Edits to a minibinder against a DUF6984 domain-containing protein

The target was a DUF6984 domain-containing protein from Burkholderiaceae.

Target sequence: MIQILAEERKKLLRRMGELGNFPSIKLVLDENLIVEDLNDGGMGSFKIILPLEYQGKNTGQSAIDVVSEDVDGVMLIASLFLNERGFPCEVDIWKVDFSTLVRLPTTWELANFPRFPGSGTGENSC

Starting binder sequence: QMSREMQDRIKELMKEYGPSIIEAVKNGDDEKFARLVIELAEKYSVEDAAIVFAIAMYSVYRQ

Structure prediction before any mutation:
């Protein structure tokens, strides 16, 4: 579905821009930015349809990953993808049990997954 | 910061192993938990396994 960027999605983009220091996000945020829902089973992922002057190829590497919880307590992971020109072009939202998103949260923090301690057998060869 | 390839792999692993890991943690089934840890670490990278278990543990404890 193509629609105007909703306030909850705008807050998420703004938070990712703040946490990752991406000034390009602030530049393109406005009330009329158009987004397209991605077919992800209702988890809330979307593509950003940028004005032509900002368009570019999706890099395929997340610029930042942030986490929160849905209202049912299930973990959400959101990933920002920038295009090769540094402008936001996609937000992937994944609810970790793959159930449908109930309500997009307004608070998000940097993803901080632990490294797997002591199982790296190659550490001594470096 | 994950590539789309890594994200897709973690999602598939959570789909395949997530419910079993979460169930083992909730039930205190230490033998099943240990078997799942070993299986993931042997069949996949240590990094992938670590992320999958972190997500599953968060899902149980909501931290």
């Amino acid at each position: 579905m193509i629609q105007i960027l909703a306030e909850e999605r705008k807050k998420l983009l703004r938070r990712m821009g703040e946490l990752g220091n991406f000034p390009s996000i602030k530049l393109v945020l406005d009330e009329n930015l158009i987004v397209e829902d991605l077919n992800d089973g209702g988890m809330g992922s979307f593509k950003i349809i940028l004005p032509l002057e900002y368009q570019g190829k999706n890099t395929g590497q997340s610029a930042i990953d942030v986490v929160s919880e849905d209202v049912d307590g299930v973990m959400l992971i959101a990933s920002l993808f920038l295009n090769e020109r540094g402008f936001p072009c996609e937000v992937d939202i994944w609810k970790v049990d793959f159930s449908t998103l109930v309500r997009l949260p307004t608070t998000w923090e940097l993803a901080n997954f632990p490294r797997f301690p002591g199982s790296g057998t190659g550490e001594n060869s470096c | 910061q994950m590539s789309r390839e890594m994200q897709d792999r973690i999602k598939e692993l959570m789909k395949e192993y997530g419910p079993s890991i979460i169930e083992a943690v909730k039930n205190g089934d230490d033998e099943k938990f240990a078997r799942l840890v070993i299986e993931l670490a042997e069949k996949y990278s240590v990094e992938d396994a670590a992320i999958v278990f972190a997500i599953a543990m968060y899902s149980v404890y909501r931290q």

Every structure here, and every gain, loss or lack of change in binding, was computed rather than measured.

The first trial, R4V/K11E/V46I, was predicted to bind far more weakly than the starting design, our initial template. In the binder's first helix, Arg4 had formed a salt bridge with target Glu90, while Lys11 had paired with Asp92 and lain against Trp94 and Phe98. Binder Val46, in the third helix, had only grazed Phe116. The variant could not be placed reliably on the target. Losing the salt bridges and putting an acid beside Asp92 were plausible causes, but the edits were not tested separately.

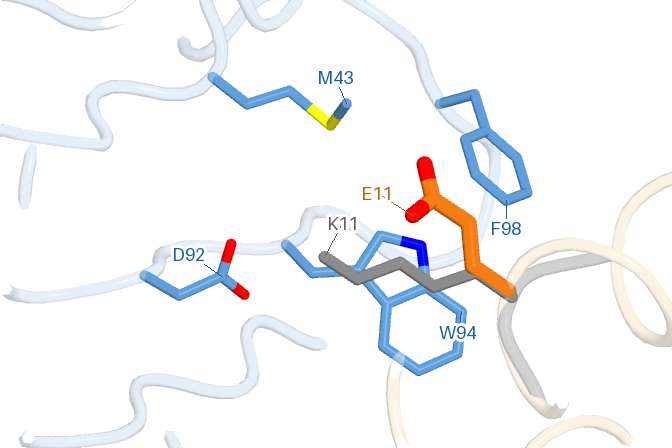
K11E, laid onto the earlier design's pose near target Asp92, Trp94 and Phe98, with the old side chain gray, the new one orange and target residues blue. These views use one predicted model apiece and draw its polar contacts as dashes; only those that persist from model to model count as bonds in the text.

In trial 2, I10K/A50G/R62L, predicted binding was sharply reduced. Binder Ile10 had rested against target Trp94 and Ala50 against Phe116, while Arg62 had brushed Glu69. No dependable bound arrangement emerged. A charge in place of a hydrophobic contact, or a flexible glycine within a helix, could have been costly, though no single edit could be blamed.

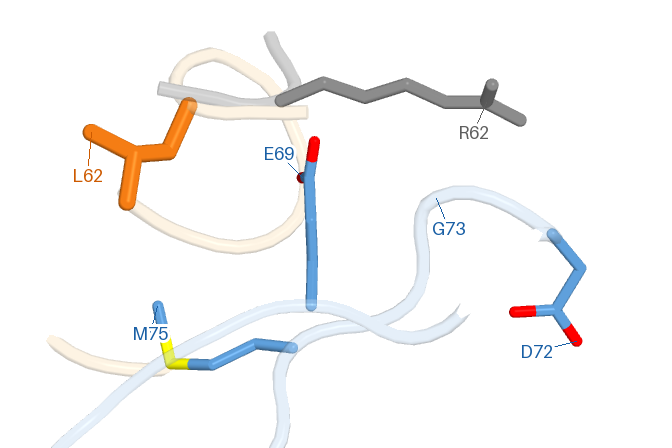
R62L near target Glu69, Asp72 and Met75.

Trial 3, M6Q, was predicted to be helpful. Neither methionine nor glutamine at this first-helix position made lasting contact with the target, although binder Met14 gained a contact with target Phe98. A polar side chain may have suited the position better, but the contacts offered no direct explanation. This design became the template.

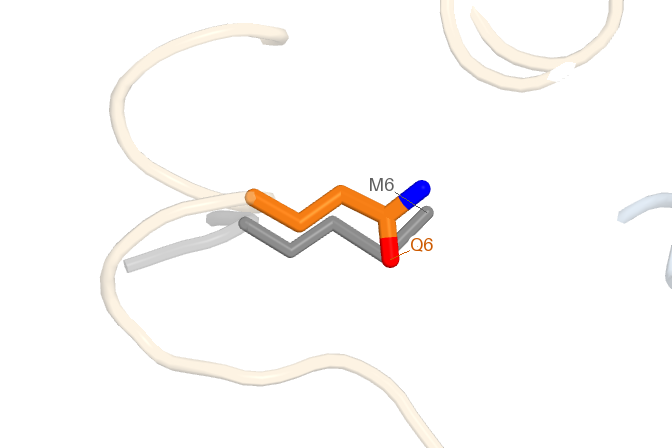
M6Q, with no target residue close enough to be drawn.

With I51V in trial 4, predicted binding was essentially unchanged. Binder Ile51, in the third helix, had leaned on target Phe113, and the smaller valine met Pro114 and Phe116 instead. Binder Arg4 also gained a salt bridge with Glu123. The target loop seemed to accept either hydrophobic side chain, and the template stayed as it was.

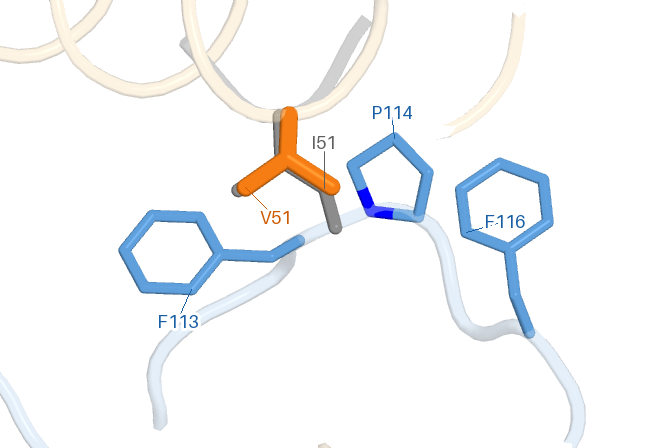
I51V beside target Phe113, Pro114 and Phe116.

Trial 5, E47Q, was predicted to be harmless, without a clear benefit. Like the glutamate, binder Gln47 lay against target Phe116, and its amide added hydrogen bonds to the backbone of Pro114 and Phe116. Meanwhile, binder Met14 lost touch with Phe98. New hydrogen bonds often do little more than replace those made with water, which may have applied here. The edit was not kept.

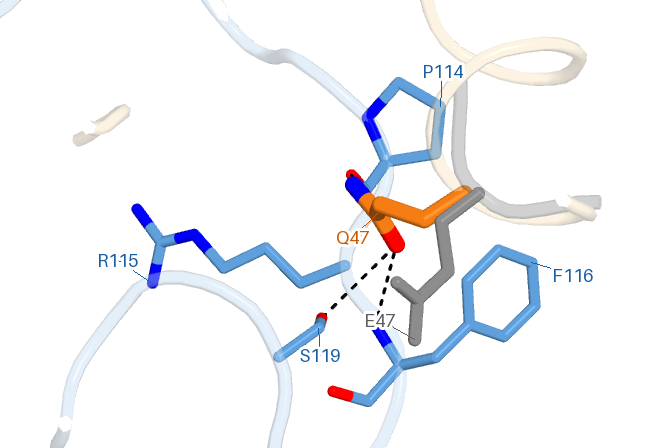
E47Q near target Pro114, Arg115 and Phe116.

The S3L variant of trial 6 was expected to be a weaker binder. Ser3, in the binder's N-terminal loop, had only skimmed target Gly60 and Gln61. Leucine settled against Gln61, but binder Gln1 lost its contact with Ser62, and Met14 its contact with Phe98. The bulkier side chain perhaps shifted the binder while gaining little from a polar neighbor, and it was dropped.

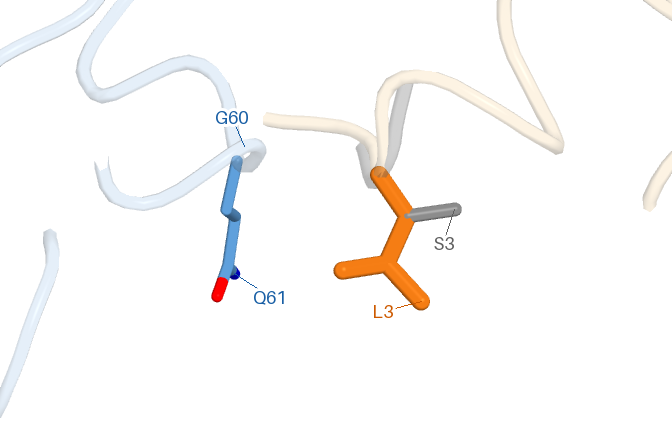
S3L beside target Gly60 and Gln61.

In trial 7, R4F was predicted to be harmful. Binder Phe4 preserved the arginine's backbone hydrogen bond with target Gly60 and its contact with Phe81, and also lay against Asn58, Gly60 and Glu90. However, a neutral ring could not form the salt bridge with Glu90, and the Gln1 and Met14 contacts lost in the previous trial disappeared here too. Extra packing apparently could not replace the charge, so Arg4 stayed.

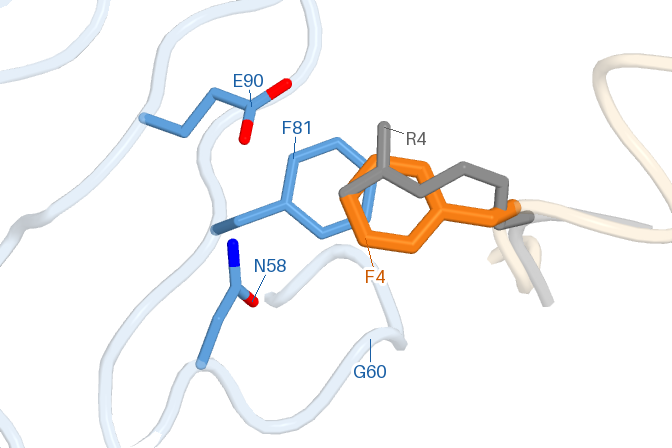
R4F among target Asn58, Gly60, Phe81 and Glu90.

Trial 8, E47K/A50K/Y58H, was expected to be a much weaker binder. All these edits lay in the third helix, where Glu47 had touched target Phe116, Ala50 had sat against Pro114 and Phe116, and Tyr58 had met Met75. The variant's position on the target was too uncertain to read new contacts. A long, charged lysine may have fitted poorly in the alanine's place, but that was not tested alone. None of the edits was kept.

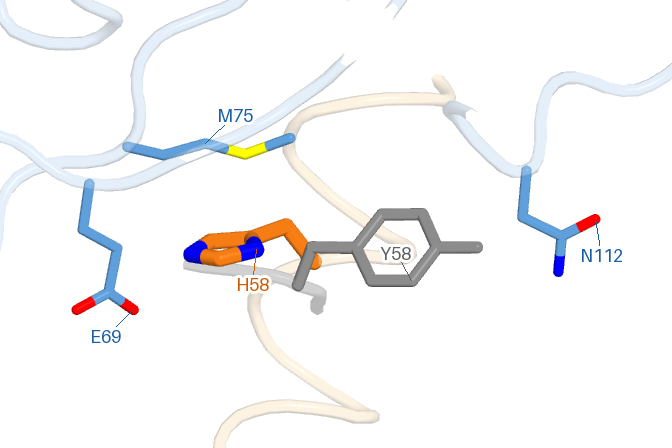
Y58H near target Glu69, Met75 and Asn112.

The design in trial 9, Y58E, was predicted to bind more tightly. Binder Glu58 maintained the tyrosine's contact with target Met75, so an aromatic ring was apparently unnecessary there. Binder Arg62, a helical turn away, now reached Met75 too, while Ile55 lost contact with Val96. Removing the ring may have let the end of the helix settle differently, although the contacts did not establish a cause. The new template carried M6Q/Y58E.

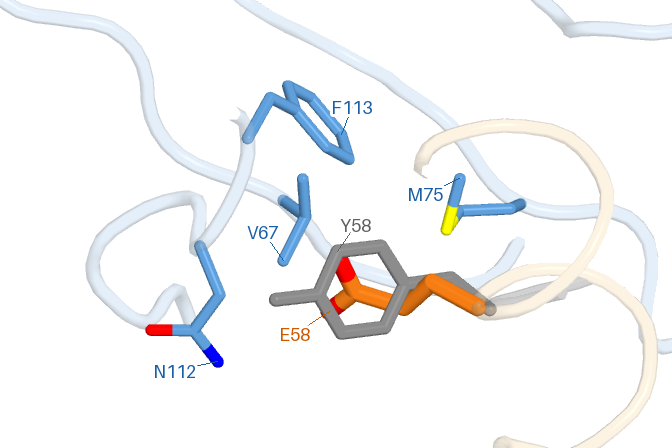
Y58E near target Val67, Met75 and Phe113.

Trial 10, I10V, left predicted binding about the same. Although binder Ile10 had touched target Trp94 in the starting design, it made no persistent contact in this template, and neither did valine. Trimming the side chain while keeping it hydrophobic seemed to matter little, and the template was retained.

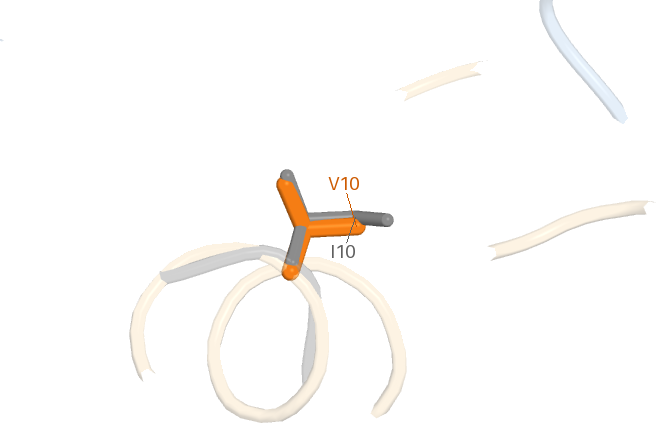
I10V, with no target residue near enough to be shown.

In trial 11, S59L was predicted to be very harmful. Binder Ser59, in the third helix, had nestled against target Met75, whereas leucine reached toward Val96. Some contacts appeared, including binder Val46 with Phe116 and Ile55 with Val96. However, binder Ile51 lost Pro114 and Phe116, and Arg62 lost Met75. Changes so far along the helix suggested that the larger side chain had displaced it. Serine was kept.

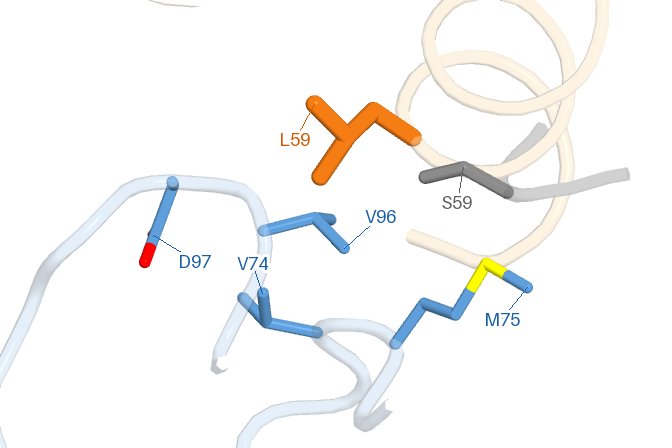
S59L near target Met75 and Val96.

For E47D in trial 12, predicted binding was unchanged. The shorter binder Asp47 still lay against target Phe116. Together with the earlier glutamine result, this suggested that neither the exact length nor the negative charge was essential here. The template kept its glutamate.

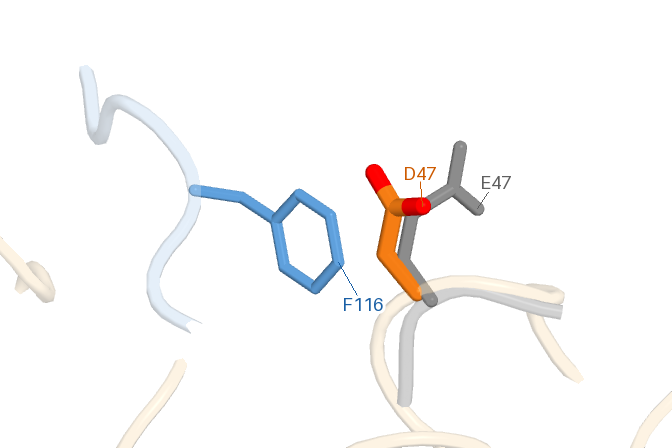
E47D beside target Phe116.

Trial 13, R4N, was predicted to bind far more weakly. Binder Asn4 retained the backbone hydrogen bond with target Gly60 and the contact with Phe81, but lost the salt bridges that Arg4 made with Glu90 and Glu123 in this template. Both an aromatic and a small polar replacement had now fallen short, which pointed to a need for arginine's reach and positive charge. The edit was discarded.

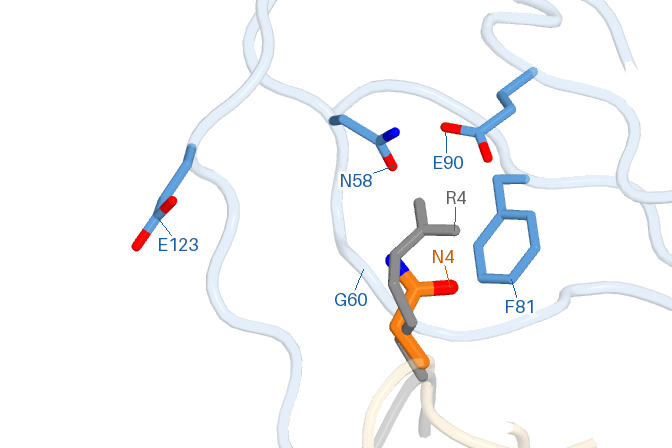
R4N near target Gly60, Phe81, Glu90 and Glu123.

With M2Y in trial 14, predicted binding was reduced. Tyr2, in the binder's N-terminal loop, kept the methionine's backbone pairing with target Ser62. It added another hydrogen bond to Ser62, a contact with Asp65 and a hydrogen bond to the backbone of Pro114, while binder Ala54 also met Pro114. These gains did not explain the outcome, and they showed that a richer set of contacts need not mean a better design. Met2 remained.

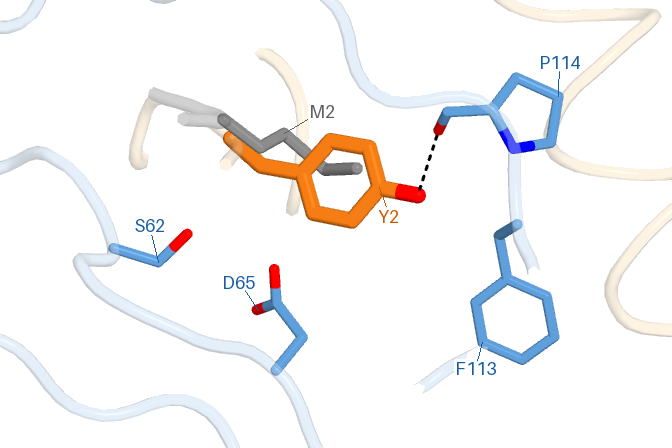
M2Y among target Ser62, Asp65, Phe113 and Pro114.

In trial 15, Q1G/Q7L/A54S, predicted binding was improved. Binder Gln1 had only loosely touched the target's loops, whereas Gly1 made a backbone hydrogen bond to Gln61. In the first helix, Gln7 had hydrogen-bonded to target Ser79 and touched Phe81. Leu7 gave up that bond but lay against Phe81, Asp92 and Trp94, a largely aromatic patch that plausibly suited a hydrophobic side chain. Binder Ser54 made only glancing contact where alanine had rested on Phe113. Binder Met2 now met Phe113, and Ile51 lost Pro114. The benefit could not be assigned to any one edit, and all three entered the template.

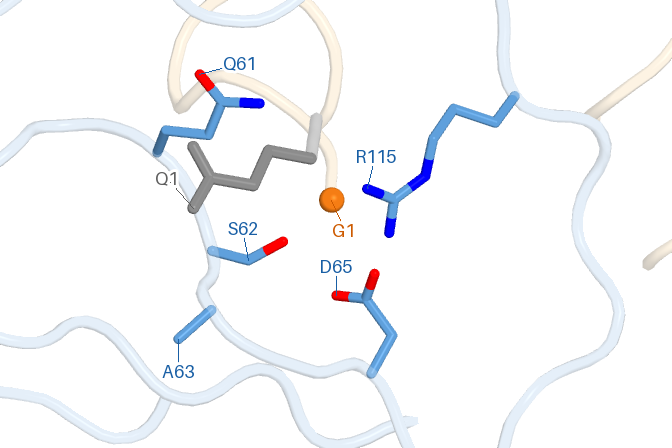
Q1G near target Gln61, Ser62 and Ala63.

Trial 16, V25I/V37A/I51Q, was predicted to be harmless but no improvement. Binder positions 25 and 37, in the first and second helices, made no sustained target contact before or after. Ile51 had lain against target Phe113 and Phe116. Glutamine kept Phe116, traded Phe113 for Pro114 and hydrogen-bonded to that proline's backbone, while binder Met2 gained a contact with Arg115. The position seemed to tolerate a polar residue, at least in this combination, and the template stood.

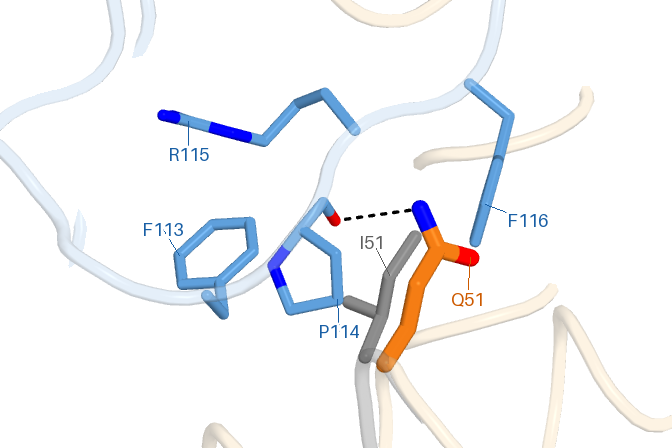
I51Q beside target Phe113, Pro114 and Phe116.

The best design overall was therefore the one from trial 15, carrying Q1G/M6Q/Q7L/A54S/Y58E. It was predicted to bind far more tightly than the starting design, and its interface was modelled with confidence.

Final binder sequence: GMSREQLDRIKELMKEYGPSIIEAVKNGDDEKFARLVIELAEKYSVEDAAIVFSIAMESVYRQ

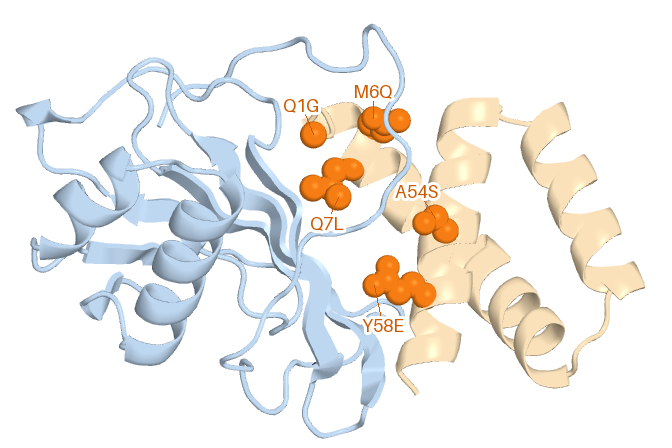
The final complex, with the target pale blue, the binder pale orange and side chains that differ from the start as orange spheres.

Taken together, the predictions favored positive side chains facing the target's acids: binder Arg4 at Glu90, the best-supported requirement, along with Lys11 at Asp92 and Arg62 at Glu69 and Glu109. They favored hydrophobic side chains over the aromatic surface, with binder Leu7, Ile10, Met14 and Ile55 around target Trp94, and Met2 against Phe113, though most of these were not tested alone. The binder's backbone at positions 1, 2 and 4 held the target loop from Gly60 to Ser62. Beside target Met75, the predictions preferred glutamate to tyrosine at binder position 58 and a small serine at 59, while positions 47 and 51 allowed some variety near Phe116. The changes to avoid were removing the charge at position 4 and adding bulk at positions 2, 3 or 59, even when that bulk made new contacts.